A surface rich in aspartate and glutamate poses a chemical problem: its carboxylates are well solvated, and a binder that covers them must make up for the water it displaces. The site on this PRC-barrel domain-containing protein mixed such acids with prolines and other residues, mostly across helices and loops. The binder was an antibody Fv. All structures and binding effects described here came from computational prediction, and none was measured in a laboratory.

Target sequence: MGFEAENIRDWLGKKVVDPSGSKIGDLEAVYYDTATDEPAFVTVTTGMFSGKRLVFVPLHGATVHPDHVKVTVDKDLAKDAPSIDTDGELPASDEPAIFEHYGIPAAPGTGRRLARR

Starting Fv: VH: QVQLVQSGAEVKKPGASVKVSCKASGYTFTSYHMHWVRQAPGQGLEWMGYILPKSGYTNYHQNFKDRVTMTRDTSISTAYMELSRLRSDDTAVYYCARMLRRYGGAVGFDPWGQGTTVTVSS VL: DIVMSQSPSSLSASVGDRVTITCKSSQSIVLSSRGINFLAWYQQKPGKSPKLLIYWASNLASGVPDRFSGSGSGTDFTLTISSLQPEDFATYYCQQVFSGYTFGQGTKLEIK

Predicted complex (target, then binder):
Amino acid sequence: MGFEAENIRDWLGKKVVDPSGSKIGDLEAVYYDTATDEPAFVTVTTGMFSGKRLVFVPLHGATVHPDHVKVTVDKDLAKDAPSIDTDGELPASDEPAIFEHYGIPAAPGTGRRLARR
Amino acid sequence: QVQLVQSGAEVKKPGASVKVSCKASGYTFTSYHMHWVRQAPGQGLEWMGYILPKSGYTNYHQNFKDRVTMTRDTSISTAYMELSRLRSDDTAVYYCARMLRRYGGAVGFDPWGQGTTVTVSS
Amino acid sequence: DIVMSQSPSSLSASVGDRVTITCKSSQSIVLSSRGINFLAWYQQKPGKSPKLLIYWASNLASGVPDRFSGSGSGTDFTLTISSLQPEDFATYYCQQVFSGYTFGQGTKLEIK
């Protein structure tokens, strides 16, 4: 089951919620799978004030709604996911940790698999 | 109190299968990976694989991929590991272990189950 | 697999000694955006389950005495016990939790 929305970028800045409707944070950016050109993850702003970070949350099976995106992972799992600083870049070497955190099969390691667009 | 309680010792013949259970309590079962590790007598720890209890997704070490099946029943907070086509060198203590997480990612296994001794002999 | 190599395989020491156990990974286990080394240390006594001692290379797990410490980064890691106690004679394992969750082969610490 992939992600079905035609343009996930229309939800930039909107809230991202878990399956129970609990807010994980605000949608910051979309990361695409470089092998398929499909949206694969979003970064979600979490934390408060000087503790803000961007956590990676998978879009597989997510649904879009007028004012939010509902993802399939629980808030507690997402909040502990690998993160970057709010102005940071995702190193390609950190990608395996993101995939492992969510139990997502990784392609054999050949360069960057996730790209912000 | 966070606990993992495993099923009791098993004695099996070569070629049989064994299914070990691991019941979790004191935490939200679906929020943490559950791993399985074995230890043959006098040997080190050998990682076998994990299951994500929410989705049922599994990831097995290559050495076990053809013979291991990890499952769970979320209604009773219980994980299972089944190893088939048993050989004498599968004699070991089998542990379940929760992957603890903190802000920033994976931490390590805490807690471990008490272990289940599986003896494979003719 | 990321291979974890411990040294030594065994050692003998006396109560009160300072001991050092090393662990080396075949590739970096650092989450570079956070600077987190995904390295854990465990203590295992005979007939018992392993017990988490150290996580992220240098953080003490809850309830672990401060005579235990961990250090290192990238691929080279060290567990130190500053003054051995009788209850510290056990087997110690490192484990990477970056990808594939492999353990070192263990270091048996025996009383001299």

HC and LC mark the binder's heavy and light chains, each numbered sequentially rather than by an antibody scheme. The parent means the best design at the time.

The first variant combined HC Tyr50 to His, HC Tyr103 to Ile and LC Ser32 to Gln, and its predicted affinity improved. HC His50 gave up the tyrosine's hydrogen bond to target Glu100, while HC Ile103 exchanged packing against target Arg53 for a backbone hydrogen bond to target Asp80. In CDR-L1, Gln32 lost the serine's side-chain bonds to target Ser93 and Asp94, but kept its backbone bond to Asp94 and lay against target Pro91. The LC also gained contacts with target Pro82, Ala97 and Glu100, which may have outweighed the losses, including HC His33's hold on target His101. All three mutations were carried forward.

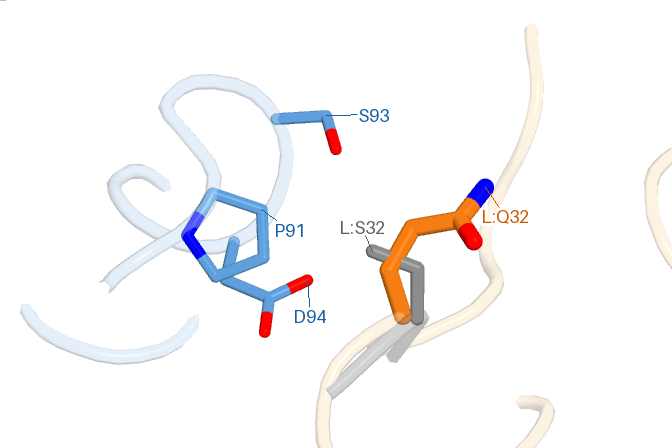
LC Ser32 to Gln beside target Pro91, Ser93 and Asp94, with the old side chain gray, the new one orange and target residues blue. In every panel, a dashed line is a polar contact in that particular model; the description keeps to bonds found in a majority of the models.

With HC Ser31 to His, LC Ser33 to His and LC Gly100 to Gln, the complex was predicted to be far looser than the parent's. No reliable pose emerged, leaving only the old contacts as clues. LC Ser33 had hydrogen-bonded to target Asp94 and the Ser83 backbone while nestling against Ile84 and Pro91, a niche possibly too small for histidine. LC Gly100 had bonded to target Glu100 through its backbone. The parent was kept.

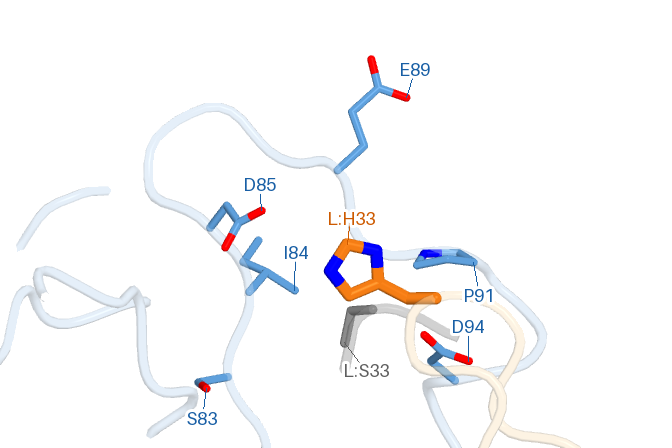
LC Ser33 to His among target Ser83, Ile84, Pro91 and Asp94.

The variant carrying HC Tyr57 to Ser, HC Gly105 to Ile and LC Phe98 to Ala had a much weaker predicted hold than the parent and was dropped. Its placement was uncertain. The mutations removed rings that had rested on the target, HC Tyr57 on Pro105 and LC Phe98 on Pro96 and Ala97. A branched side chain at HC 105 may also have disturbed the glycine's backbone-to-backbone bond with target Asp80.

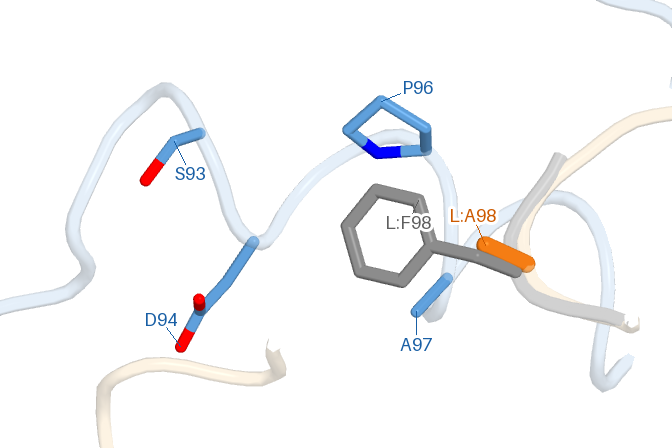
LC Phe98 to Ala, laid onto the parent's pose, near target Pro96 and Ala97.

The form with HC Arg102 to Asp, LC Leu31 to Tyr and LC Phe98 to Leu performed far worse than the parent in prediction, and was discarded without a trustworthy pose. HC Arg102 had skirted target Asp80, so an aspartate there could have been repelled. LC Leu31 had fitted against target Pro82 and Asp94, and enlarging it while shrinking LC Phe98 may have spoiled the packing at both.

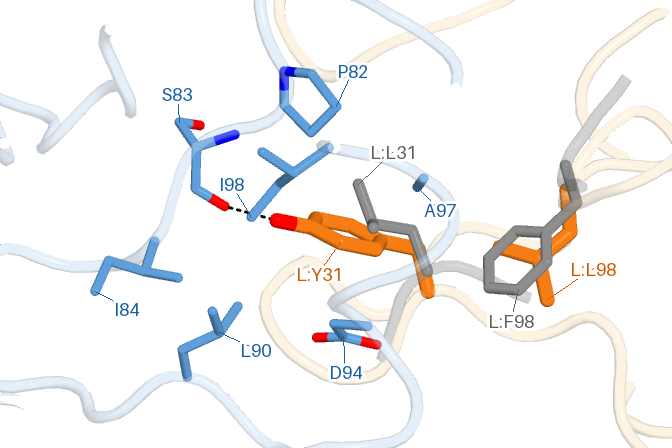
LC Leu31 to Tyr and LC Phe98 to Leu near target Pro82, Asp94 and Ala97.

For HC His33 to Glu, LC Gln32 to Lys and LC Ser33 to His, predicted affinity was severely compromised, and the parent stayed. The bound arrangement could not be settled. Histidine again replaced the small, well-connected LC serine, but bringing a glutamate toward an acidic surface was also a plausible cause.

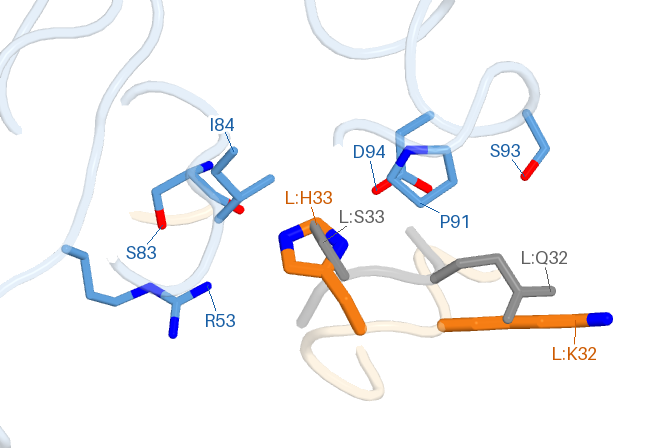
LC Ser33 to His and LC Gln32 to Lys, laid onto the parent's pose, near target Ser83, Pro91 and Asp94.

HC His33 to Arg, LC Gln32 to Lys and LC Arg34 to Gln gave a complex expected to be looser than the parent's. Where histidine had only grazed the target, HC Arg33 bonded to the backbones of Glu100 and His101. LC Lys32 preserved the glutamine's contacts, and LC Gln34 removed a positive charge beside target Arg53, losing that packing but bonding to the target's Ser83 backbone. These contacts did not explain the decline, and the variant was set aside.

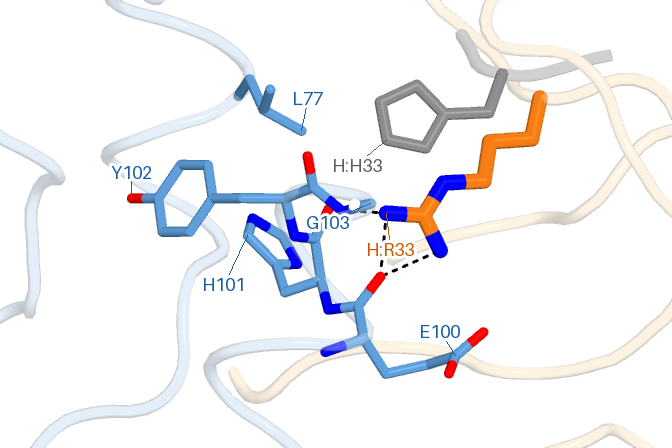
HC His33 to Arg beside target Glu100, His101 and Tyr102.

Judged against the parent, the variant with HC His33 to Asn, HC Arg102 to Asn and LC Gln32 to Met had a looser modelled hold. Both asparagines stayed at the fringe of the interface, like their predecessors. LC Met32 reproduced the contacts with target Pro91 and Asp94, and HC Leu52 gained packing on target Tyr102. The contacts offered no clear cause, and the parent remained.

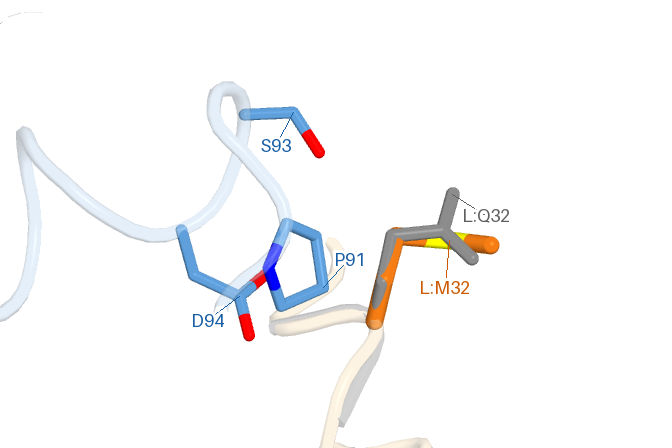
LC Gln32 to Met beside target Pro91, Ser93 and Asp94.

The form bearing HC His50 to Tyr, HC Arg101 to His and HC Arg102 to Lys was predicted to bind better than the parent. In CDR-H3, His101 replaced a salt bridge to target Asp80 with a hydrogen bond, kept the packing on target Leu77 and Asp80, and also met the target's own His101. HC Lys102 gained a backbone bond to Asp80, and the restored HC Tyr50 bonded to the backbone of target Glu100. Elsewhere, HC Thr30 and Ser31 formed hydrogen bonds to target Asp74. The compact histidine may have let the HC seat more fully, although its effect was not isolated. This variant became the parent.

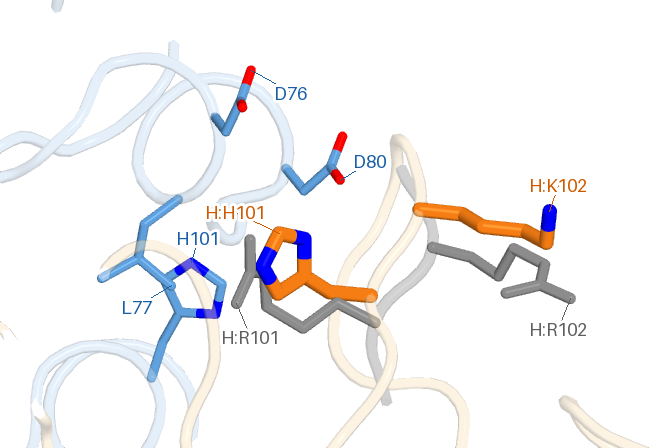
HC Arg101 to His and HC Arg102 to Lys near target Leu77, Asp80 and His101.

With HC Ala106 to Leu alone, computed affinity improved. The alanine had made no steady contact, whereas leucine reached from CDR-H3 to the helical target residues Glu100 and His101. HC Tyr50 lost its hydrogen bond, HC His33 and Leu52 lost some packing, and LC Arg34 came close to target Arg53. Burying more surface under the leucine probably repaid those costs, since even polar residues offer methylene groups and ring faces to pack against. The mutation was carried forward.

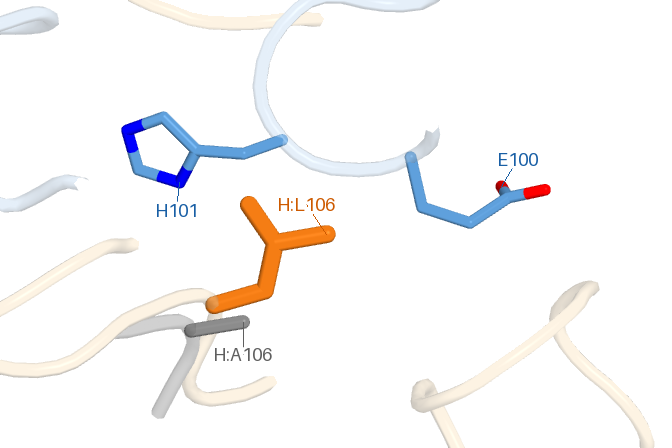
HC Ala106 to Leu beside target Glu100 and His101.

The complex bearing LC Arg34 to Gln was predicted to be about as tight as the parent's. Glutamine kept the packing against target Arg53 without the like charge, and hydrogen-bonded to both the backbone and side chain of target Ser83. Those bonds may merely have replaced bonds to water, or arginine's attraction to the acidic surface may have offset its local repulsion. The parent was unchanged.

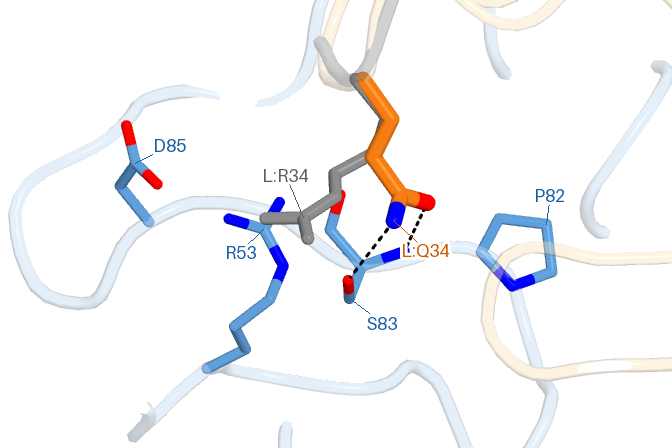
LC Arg34 to Gln beside target Arg53 and Ser83.

Reverting HC His101 to Arg, HC Ile103 to Tyr and HC Leu106 to Ala left a far looser predicted hold. The salt bridge to target Asp80 returned, and HC Tyr103 leaned on target Arg53 and Lys79 instead of bonding to Asp80 through its backbone. Gone were the leucine's packing and the bonds from HC Thr30 and Ser31 to target Asp74. Given its earlier solo effect, losing the leucine probably explained part of the drop. The reversions were rejected.

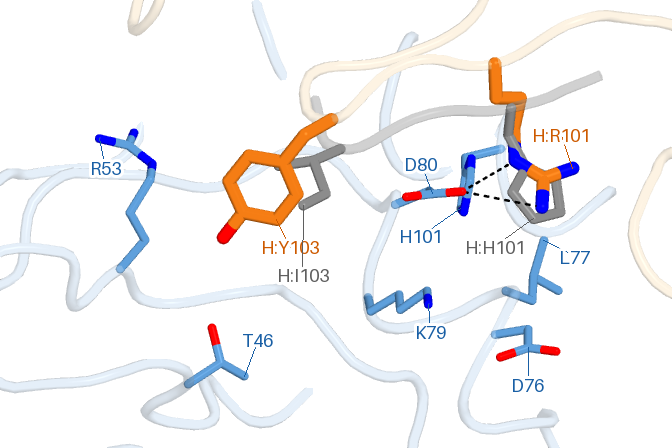
HC His101 to Arg and HC Ile103 to Tyr near target Arg53, Leu77, Lys79 and Asp80.

The form with HC Thr28 to His, HC His101 to Tyr and HC Lys102 to His was computed to perform far worse than the parent. HC 28 had little contact before or after. HC Tyr101 added packing on target Asp76, but neither it nor HC His102 hydrogen-bonded to target Asp80, and HC Thr30 lost its bond to target Asp74. Covering a carboxylate while removing its partners was a likely penalty. The parent stood.

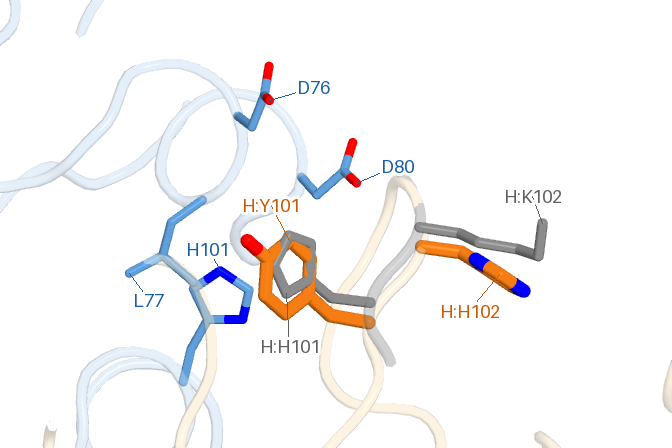
HC His101 to Tyr and HC Lys102 to His near target Asp76, Leu77, Asp80 and His101.

For HC Lys102 to Tyr, HC Ile103 to Tyr and LC Phe98 to Tyr, predicted affinity fell sharply. The backbone bond to target Asp80 was lost at HC 102 but survived at HC 103. LC Tyr98 kept its packing and added a bond to the backbone of target Ser93. Such modest changes did not account for so large a loss. None of the mutations was kept.

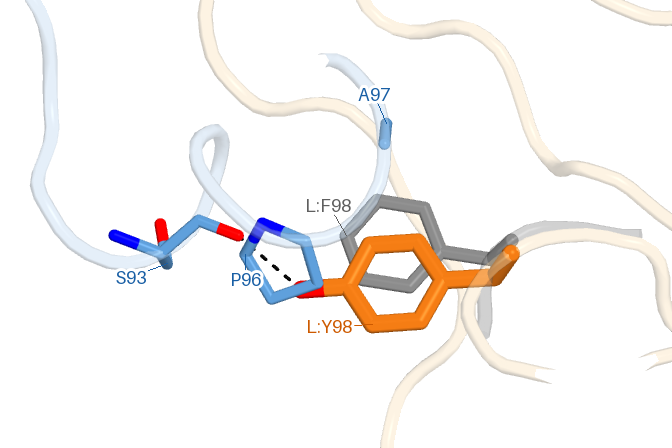
LC Phe98 to Tyr beside target Ser93, Pro96 and Ala97.

HC Tyr50 to Gln, HC Ile103 to Pro and LC Arg34 to Gln produced a complex predicted to be tighter than the parent's. HC Gln50 largely withdrew from target Gly103, whose backbone instead bonded to HC Asn59. HC Pro103, lacking an amide hydrogen, traded its backbone bond to target Asp80 for packing, and may have stiffened CDR-H3 in a suitable shape. LC Gln34 again shed the charge near target Arg53 and bonded to target Ser83. Because it had been neutral alone, the gain probably depended on the HC mutations or the combination. All three passed into the new parent.

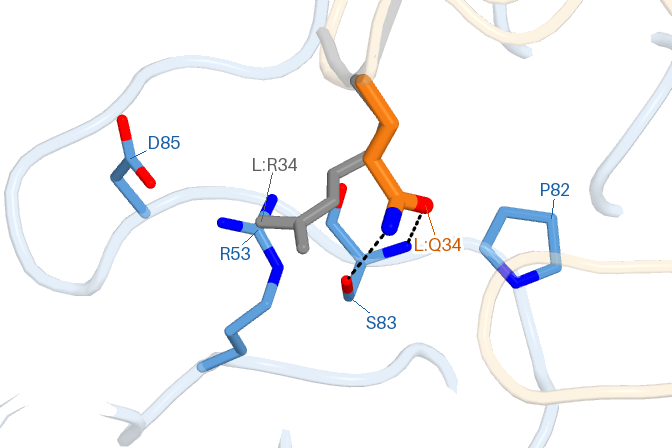
LC Arg34 to Gln among target Arg53, Pro82, Ser83 and Asp85.

The variant with HC Lys102 to Tyr, HC Gly104 to Lys and LC Phe98 to Tyr had a looser expected hold than that parent and was not adopted. HC 102 remained marginal, HC Lys104 retained the backbone bond to target Asp80, and LC Tyr98 and Gln32 gained bonds to target Ser93. The contacts left the loss unexplained, a reminder that extra hydrogen bonds need not strengthen predicted binding.

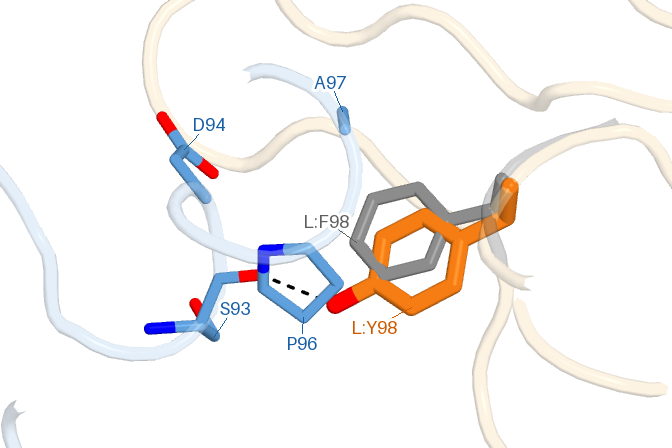
LC Phe98 to Tyr near target Ser93, Asp94, Pro96 and Ala97.

The best design therefore differed from the start by HC Gln50, His101, Lys102, Pro103 and Leu106, and LC Gln32 and Gln34. It was predicted to bind far better than the starting Fv, through a confidently modelled interface.

Final Fv: VH: QVQLVQSGAEVKKPGASVKVSCKASGYTFTSYHMHWVRQAPGQGLEWMGQILPKSGYTNYHQNFKDRVTMTRDTSISTAYMELSRLRSDDTAVYYCARMLHKPGGLVGFDPWGQGTTVTVSS VL: DIVMSQSPSSLSASVGDRVTITCKSSQSIVLQSQGINFLAWYQQKPGKSPKLLIYWASNLASGVPDRFSGSGSGTDFTLTISSLQPEDFATYYCQQVFSGYTFGQGTKLEIK

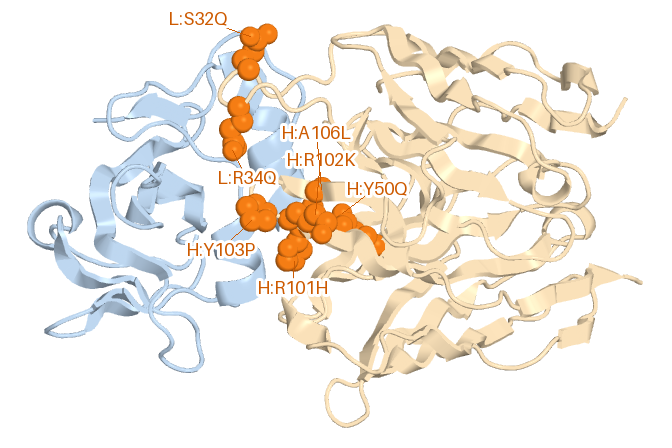
The final complex, with the target pale blue, the binder pale orange and side chains that differ from the start as orange spheres.

Overall, the predictions favored a binder that met this target's acids with hydrogen bonds, mostly from neutral side chains and backbone. HC Thr30 and Ser31 served target Asp74, alongside a salt bridge from HC Lys54. A compact CDR-H3, with His101, Pro103, Gly104 and Gly105, surrounded target Asp80. The LC Gln32 backbone and the small LC Ser33 held target Asp94, while LC Gly100 and Tyr101 held target Glu100. Hydrophobic packing completed the interface: LC Leu31 on target Pro82, LC Phe98 on target Pro96 and Ala97, and HC Leu106, the only mutation predicted to help on its own, on target Glu100 and His101. HC 50 and LC 34 tolerated different side chains.

The predictions disfavored variants that put histidine at LC 33, placed tyrosine at HC 101 to 103, removed the positive charge at HC 102, or replaced HC His33, LC Phe98 or the interface glycines. Those mutations always came with others, so they marked risks to avoid rather than proven individual faults.